Interviewer: The target is a RecB-family nuclease-like protein from Acidilobus.

Target sequence: MRKVIPVIHNTSSVQRLVDMARIVLSMNIDLLVATKVYGAAAQSGIAEAFRLLLKAGKGLVVLPELKDAVETYDGTQVFLVDKEHAAELVDPLSGDFTAGSNSPLMLVFNGSDAPFSPQELSLGKPIYIKGLSYRAGSTAEASLLLYGILR

Starting minibinder sequence: MDFPIADPEKYIYIALGPYPIAFEPKDGGRLRANKIIDEKNGKEYVFDYEVKSMKEAVKKAEKAVEEIAKR

The predicted pose of the binder on its target:
């Protein structure tokens, strides 16, 4: 099984952060990274996500900016899930997305309605899920991609 | 269990399994931590590191947790 590091980026939503932690747990992923967490997510969401992950012995790493996650886990192949700027459309049920490399994957999900900045977009390859006519949101996007990769 | 969250825009939180570590940013991009908390067993371990990058912080934390888990 190819190692995957999911990143939830730029969120003030407790629900989005906690839902990402539940997805990580349900798919037996070892680590969740959260970047640029603020507002209610910072105040209570991190603590809740940690409690969920702690029960299963899974890791949580919280970093200030997306570039910090990319630099910390510098051996990863980085993909940004971004419908508007996607350079490639991915079928999560296809073997092609995971084929040809043993490098760990970093999958970055946008936890905000605001787009990734140009500086953030330069950190990896923008992709999106083939066949979705509208942006589905970080929880749905993570569910589809992570399930497809790890099944 | 209570995991004290000061200001995550200010602090780097690394929790590897039951072992949270908080790194406080210092001048010049340095980070400092002085303990690892074992939330599952209610213990604290000395972890007195100052590191120069977030990559170093994560690496030091991973090694420290591996050593503690062997105990």
């Amino acid at each position: 099984m190819r190692k995957v590091i999911p990143v939830i980026h730029n969120t003030s939503s407790v629900q989005r952060l906690v839902d990402m932690a539940r997805i990580v747990l349900s798919m037996n992923i070892d680590l969740l990274v959260a970047t640029k967490v603020y507002g209610a997510a910072a105040q209570s969401g991190i603590a809740e996500a940690f409690r969920l992950l702690l029960k299963a012995g899974k890791g949580l790493v919280v970093l200030p900016e997306l570039k910090d996650a990319v630099e910390t886990y510098d051996g990863t192949q980085v993909f940004l899930v971004d419908k508007e700027h996607a350079a490639e459309l991915v079928d999560p049920l296809s073997g092609d997305f995971t084929a040809g490399s043993n490098s760990p994957l970093m999958l970055v999900f946008n936890g905000s309605d605001a787009p990734f900045s140009p500086q953030e977009l330069s950190l990896g390859k923008p992709i999106y899920i083939k066949g979705l006519s509208y942006r589905a949101g970080s929880t749905a996007e993570a569910s589809l991609l992570l399930y497809g990769i790890l099944r | 269990m209570d995991f004290p969250i000061a200001d995550p825009e200010k602090y780097i939180y690394i929790a590897l399994g039951p072992y949270p570590i908080a790194f406080e940013p210092k001048d010049g991009g340095r980070l400092r931590a002085n303990k690892i908390i074992d939330e599952k067993n209610g213990k604290e371990y000395v972890f007195d590191y100052e590191v120069k990058s977030m990559k170093e912080a994560v690496k030091k934390a991973e090694k420290a947790v591996e050593e503690i888990a062997k105990r």

Designer: All structures and binding effects described here are predictions, and none is measured.

Interviewer: The binder's M54, on its helix, rests against target P64 and D68. What would you expect M54->H to do to binding?

Designer: Probably strengthen it. Histidine keeps both contacts, reaches target L63 and hydrogen bonds to D68. A polar partner likely suits that carboxylate better than methionine does. This becomes the running best.

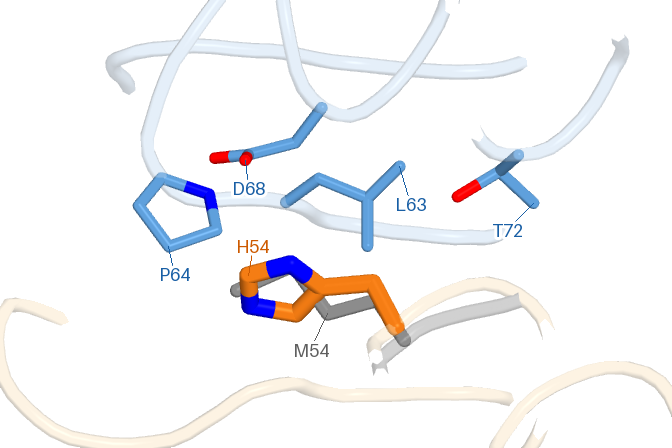
M54->H beside target L63, P64, D68 and T72, with the old side chain gray, the new one orange and target residues blue. Throughout, dashed lines are the polar contacts of just the one model drawn; the discussion ignores those that don't recur across predictions.

Interviewer: On the binder's first strand, Y13 touches target V62 and pairs with its backbone, while A15 touches F50 and pairs with L60. Does Y13->I + A15->W reduce binding?

Designer: Yes, predicted binding falls, so both are dropped. The backbone bonds survive, and tryptophan adds contact with target L60. Its bulk may fit poorly, but this design cannot separate the two mutations.

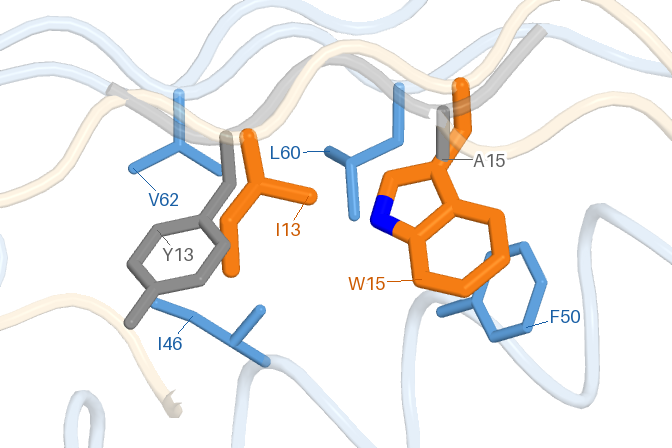
Y13->I + A15->W with target I46, F50, L60 and V62.

Interviewer: Binder H54 meets target L63, P64 and D68. Would H54->N hurt the grip?

Designer: No, binding should hold steady. Asparagine packs less extensively but still hydrogen bonds to target D68, suggesting that this bond matters more than the ring. The running best keeps histidine.

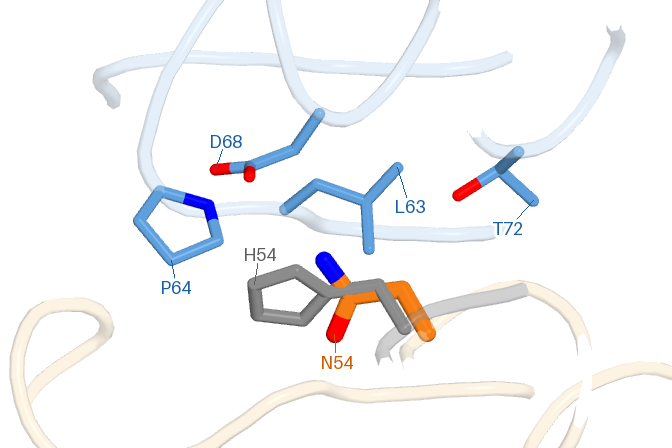
H54->N with target L63, P64, D68 and T72.

Interviewer: Binder L16, on the first strand, only grazes target G59. Is binding lost with L16->A?

Designer: Yes, it is predicted to decline, so leucine stays. Alanine makes no lasting target contact, and binder I5 and E39 lose their contacts with target I46 and F50. Leucine may support the fold behind the interface.

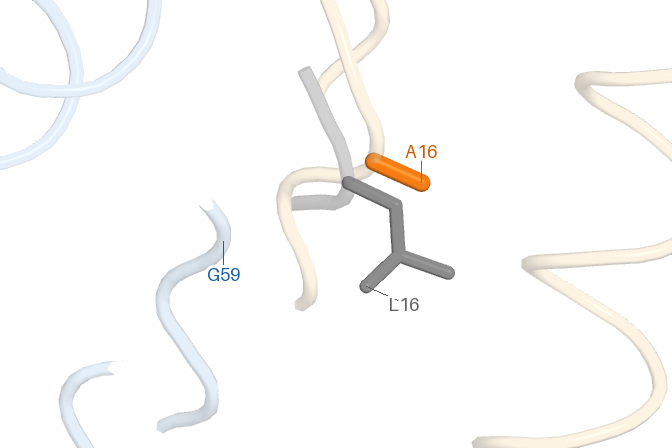
L16->A near target G59.

Interviewer: Binder D2, in the opening loop, brushes target R51, and binder G42, on the fifth strand, has no stable target contact. What should D2->I + G42->K do?

Designer: Probably strengthen binding greatly, and both enter the running best. Neither new residue engages the target, but binder P8 gains target Q43, and binder E9 meets Y38 and hydrogen bonds to the G39 backbone. The effect seems indirect, and neither mutation can be credited alone.

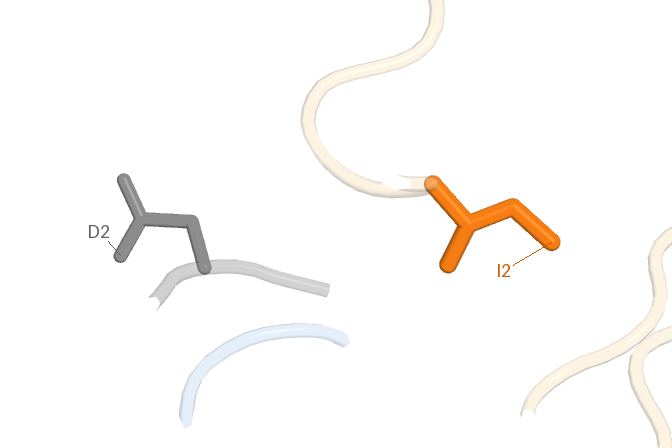
D2->I, with the old binder laid onto the new pose and no target residue close enough to draw.

Interviewer: Binder G17, in the loop after the first strand, lightly touches target F50, L54, G57, K58 and G59. Does G17->I reduce binding?

Designer: Yes, sharply in the prediction, so glycine stays. Isoleucine leans on target G57 and K58, while binder I14 loses target V61 and the opening loop sheds contacts. This turn may need glycine's small size or backbone freedom.

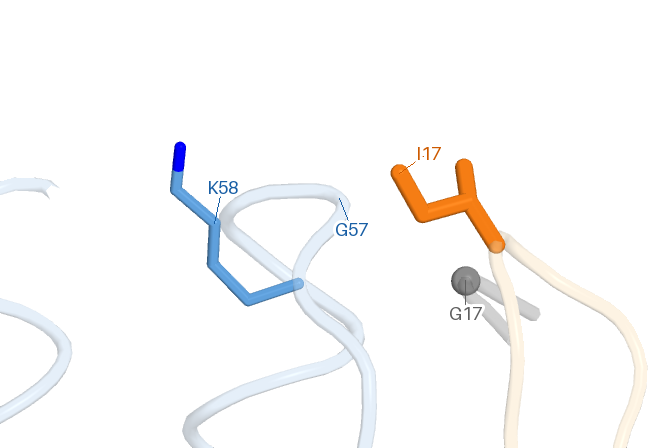
G17->I with target G57 and K58.

Interviewer: Binder Y13 now lies against target I46 and V62. Would Y13->F hurt the grip?

Designer: Yes, it should weaken binding, and it is not kept. Phenylalanine retains those contacts and adds target F50 and L60, but binder F3 loses F50. Removing the hydroxyl may let the ring shift at the opening loop's expense.

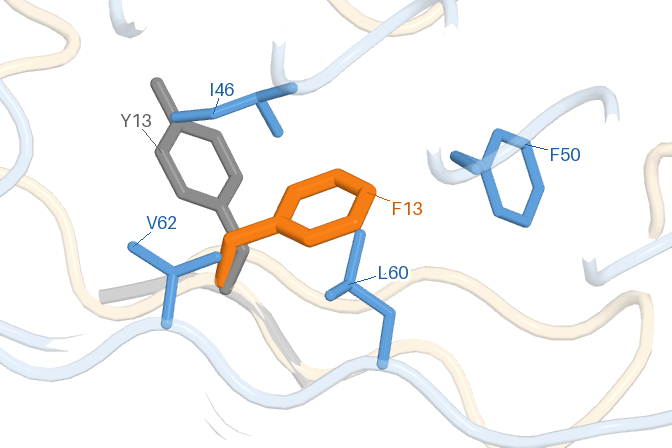
Y13->F with target I46, F50, L60 and V62.

Interviewer: Binder M1, at the chain's tip, skims target R51, and binder I12, on the first strand, sits against P64. Is binding lost with M1->W + I12->L?

Designer: Yes, predicted binding drops steeply, so both are discarded. Tryptophan finds no stable partner, and leucine trades target P64 for L63. Binder F3 loses target I46 and A47, and binder P8 loses Q43. Either mutation could be unsettling the opening loop.

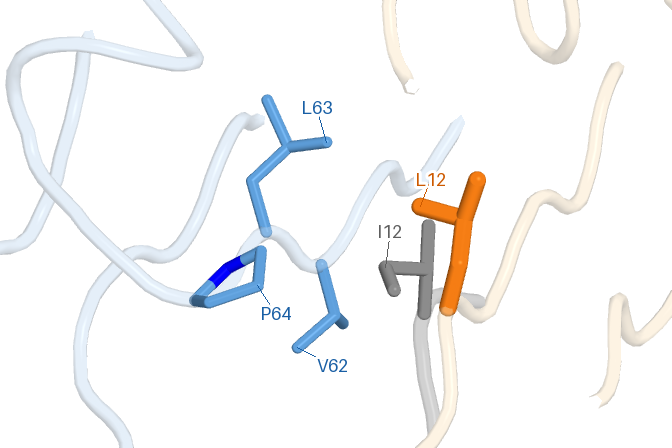
I12->L with target V62, L63 and P64.

Interviewer: Binder P4, in the opening loop, has no regular contact with the target. What do you expect from P4->E?

Designer: Probably stronger binding, and it joins the running best. Glutamate has no steady partner here either. Binder I5 gains target A47 as binder F3 loses I46 and A47. Removing proline's backbone constraint may let the loop settle differently.

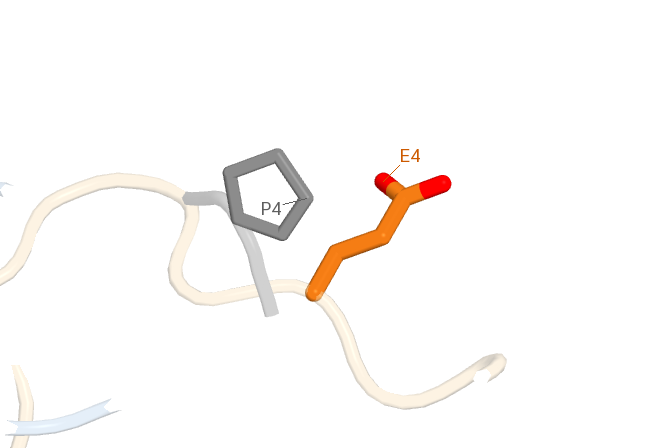
P4->E, with no target residue close enough to draw.

Interviewer: Binder P25, on the second strand, also lacks a target partner. Does P25->M reduce binding?

Designer: No, predicted binding holds. Methionine reaches target P64, while the opening loop gains some contacts and loses others, perhaps cancelling out. The running best is unchanged.

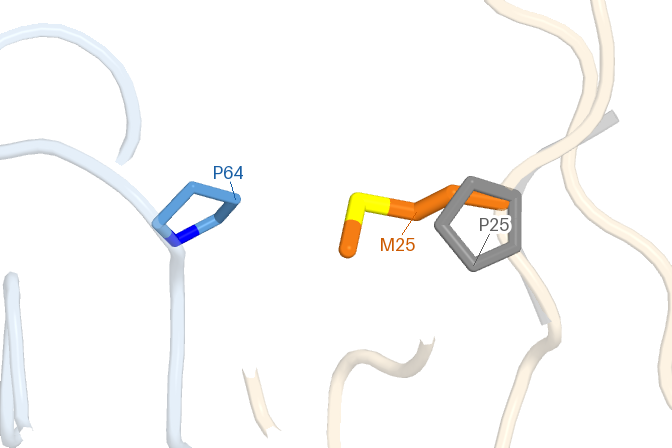
P25->M with target P64.

Interviewer: Binder Y13 touches target I46 and V62, and binder H54 touches L63, P64 and D68. The binder's Y49, on the fifth strand, and K70, on the helix, have no target partners. Would Y13->L + Y49->M + H54->M + K70->S hurt the grip?

Designer: Yes, it should weaken binding, so none is kept. Binder L13 keeps target V62 but not I46, binder M54 loses L63 and the D68 hydrogen bond, and the other two stay unengaged. The lost bond is a plausible cause, given the earlier designs at position 54, but is not isolated here.

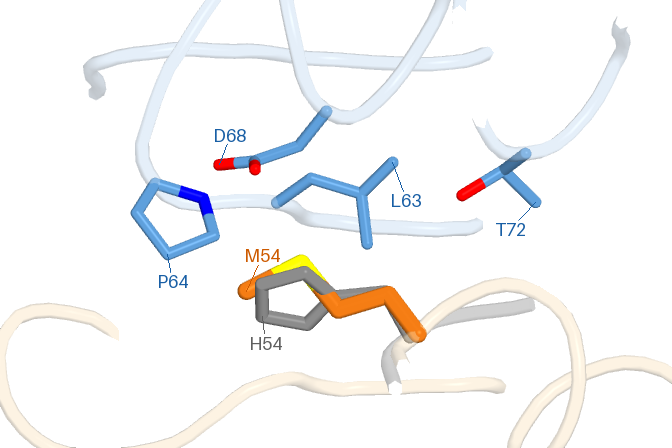
H54->M with target L63, P64, D68 and T72.

Interviewer: Binder Y13 still meets target I46 and V62. The binder's P20 and P25, on the second strand, and A64, on the helix, currently make no lasting target contact. Is binding lost with Y13->L + P20->A + P25->M + A64->G?

Designer: No, a gain is predicted, and all four carry forward. Leucine preserves tyrosine's contacts, alanine meets target F50, methionine reaches P64, and glycine stays unengaged. Binder F3 regains target I46 and A47, and binder E4 forms a salt bridge with R51. Broader hydrophobic coverage may explain it, but the credit belongs to the set, and P25->M alone makes little difference.

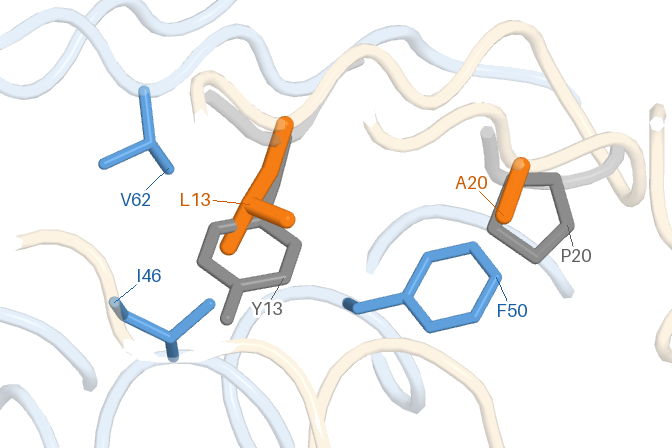
Y13->L + P20->A with target I46, F50 and V62.

Interviewer: Binder F3 covers target I46, A47 and F50, and binder V58, on the helix, touches T72. What would F3->L + V58->W do to binding?

Designer: Probably nothing, and neither is adopted. Leucine lets go of the target, while tryptophan spreads over target L31, V61, T72 and Y73. A gain at one site may offset a loss at the other.

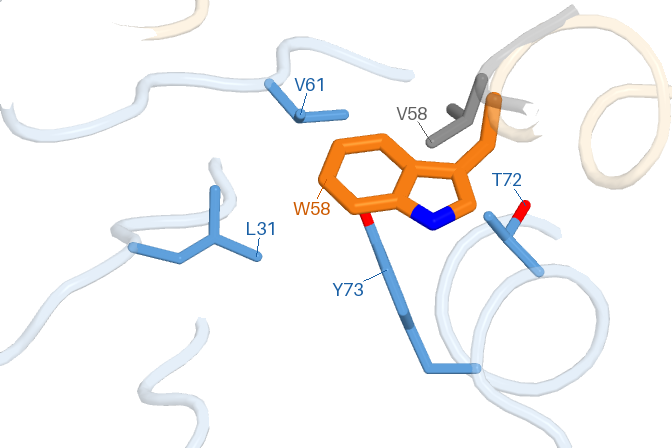
V58->W with target L31, V61, T72 and Y73.

Interviewer: Binder P8, in the opening loop, nestles against target A42 and I46. Does P8->A reduce binding?

Designer: Yes, a reduction is predicted, so proline stays. Alanine only grazes target V37, binder L13 loses I46, and the salt bridge to target R51 disappears. The proline ring probably supplies both a nonpolar surface and useful stiffness.

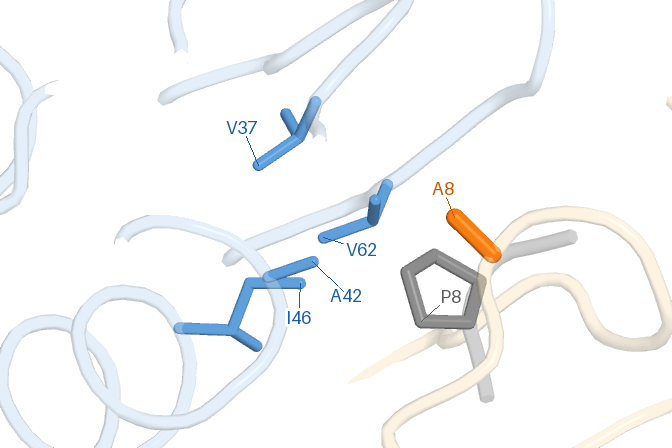
P8->A with target V37, A42, I46 and V62.

Interviewer: Binder N34 sits in a loop without a target partner. Would N34->E hurt the grip?

Designer: No, binding should hold steady. Glutamate is also off the interface, which likely explains the tolerance, although binder F3 loses target A47. The running best keeps asparagine.

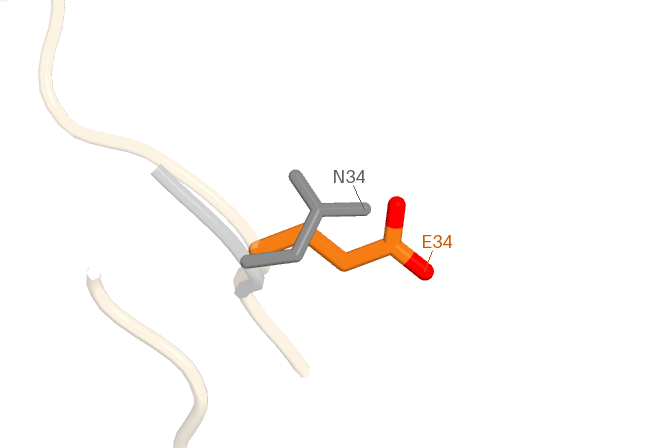
N34->E, with no target residue close enough to draw.

Interviewer: Binder E4 now has its salt bridge with target R51. Is binding lost with E4->M?

Designer: No, it is predicted to be preserved. Methionine makes no stable contact, so the bridge seems dispensable. That fits the idea that the earlier gain comes from removing proline. Glutamate stays.

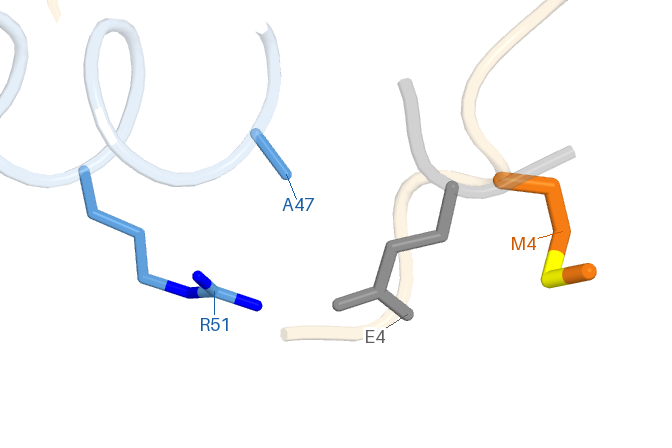
E4->M with target A47 and R51.

Interviewer: Binder A15 touches target F50 and L60 and pairs with the L60 backbone. What do you expect from A15->W alone?

Designer: Probably weaker binding, so alanine stays. Tryptophan keeps those contacts and adds target I46, but binder L13 loses I46, binder G17 loses its backbone bond to K58, and the R51 salt bridge goes. The large ring probably crowds its neighbours.

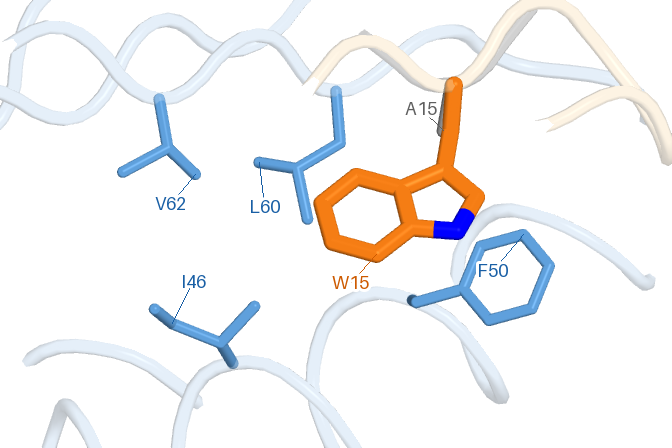
A15->W with target I46, F50 and L60.

Interviewer: Binder R71, at the C-terminus, has no persistent target contact. Does R71->Q reduce binding?

Designer: No, predicted binding holds. Binder F3 loses target A47, but glutamine stays unengaged, so this charge probably matters little. Arginine is retained.

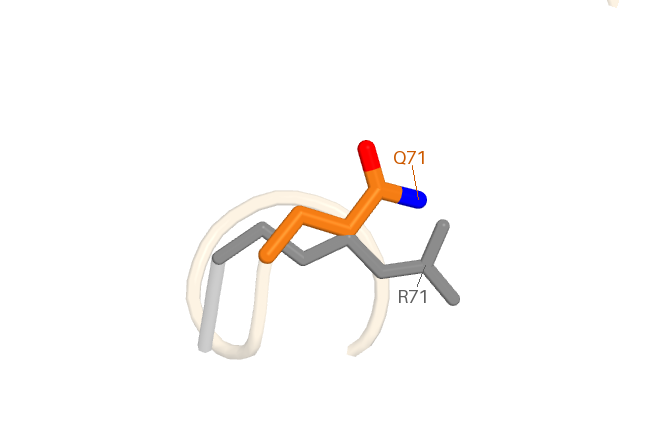
R71->Q, with no target residue close enough to draw.

Interviewer: Which design is best overall?

Designer: The one carrying D2->I + P4->E + Y13->L + P20->A + P25->M + G42->K + M54->H + A64->G. It is predicted to bind far better than the starting design, with a confidently modelled interface.

Its sequence: MIFEIADPEKYILIALGPYAIAFEMKDGGRLRANKIIDEKNKKEYVFDYEVKSHKEAVKKAEKGVEEIAKR

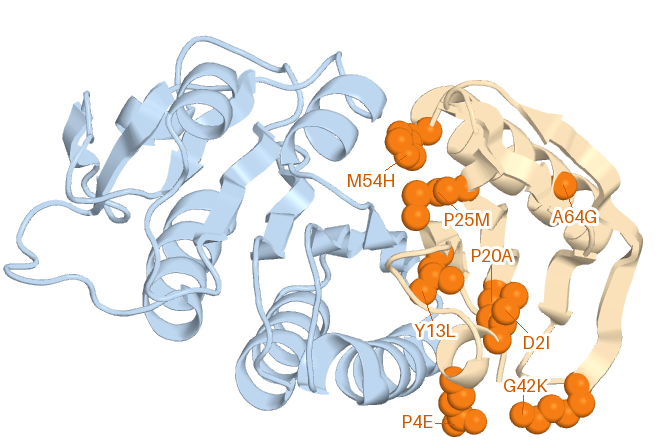
The whole final complex, with the target pale blue, the binder pale orange and side chains that differ from the start as orange spheres.

Interviewer: What does this target want from a binder?

Designer: The predictions favor a binder strand that pairs with the target's backbone, with binder L13, A15 and G17 bonding to target V62, L60 and K58. Position 13 accommodates tyrosine or, in combination, leucine, while 15 and 17 do better small.

Around that strand, they favor nonpolar cover. Binder F3, P8 and A20 lie along the target helix bearing A42, I46 and F50, and binder I12 and M25 meet target P64. On the binder's helix, position 54 does best with a hydrogen-bond partner for target D68, either histidine or asparagine. Binder K55 pairs with target D74 and binder V58 touches T72, though neither contribution is isolated.

The predictions argue against bulk at binder positions 15 and 17, phenylalanine at 13, and trimming P8 or L16 to alanine. A side chain that adds contacts can still lower predicted binding, so each mutation is best judged by what its neighbours lose as well.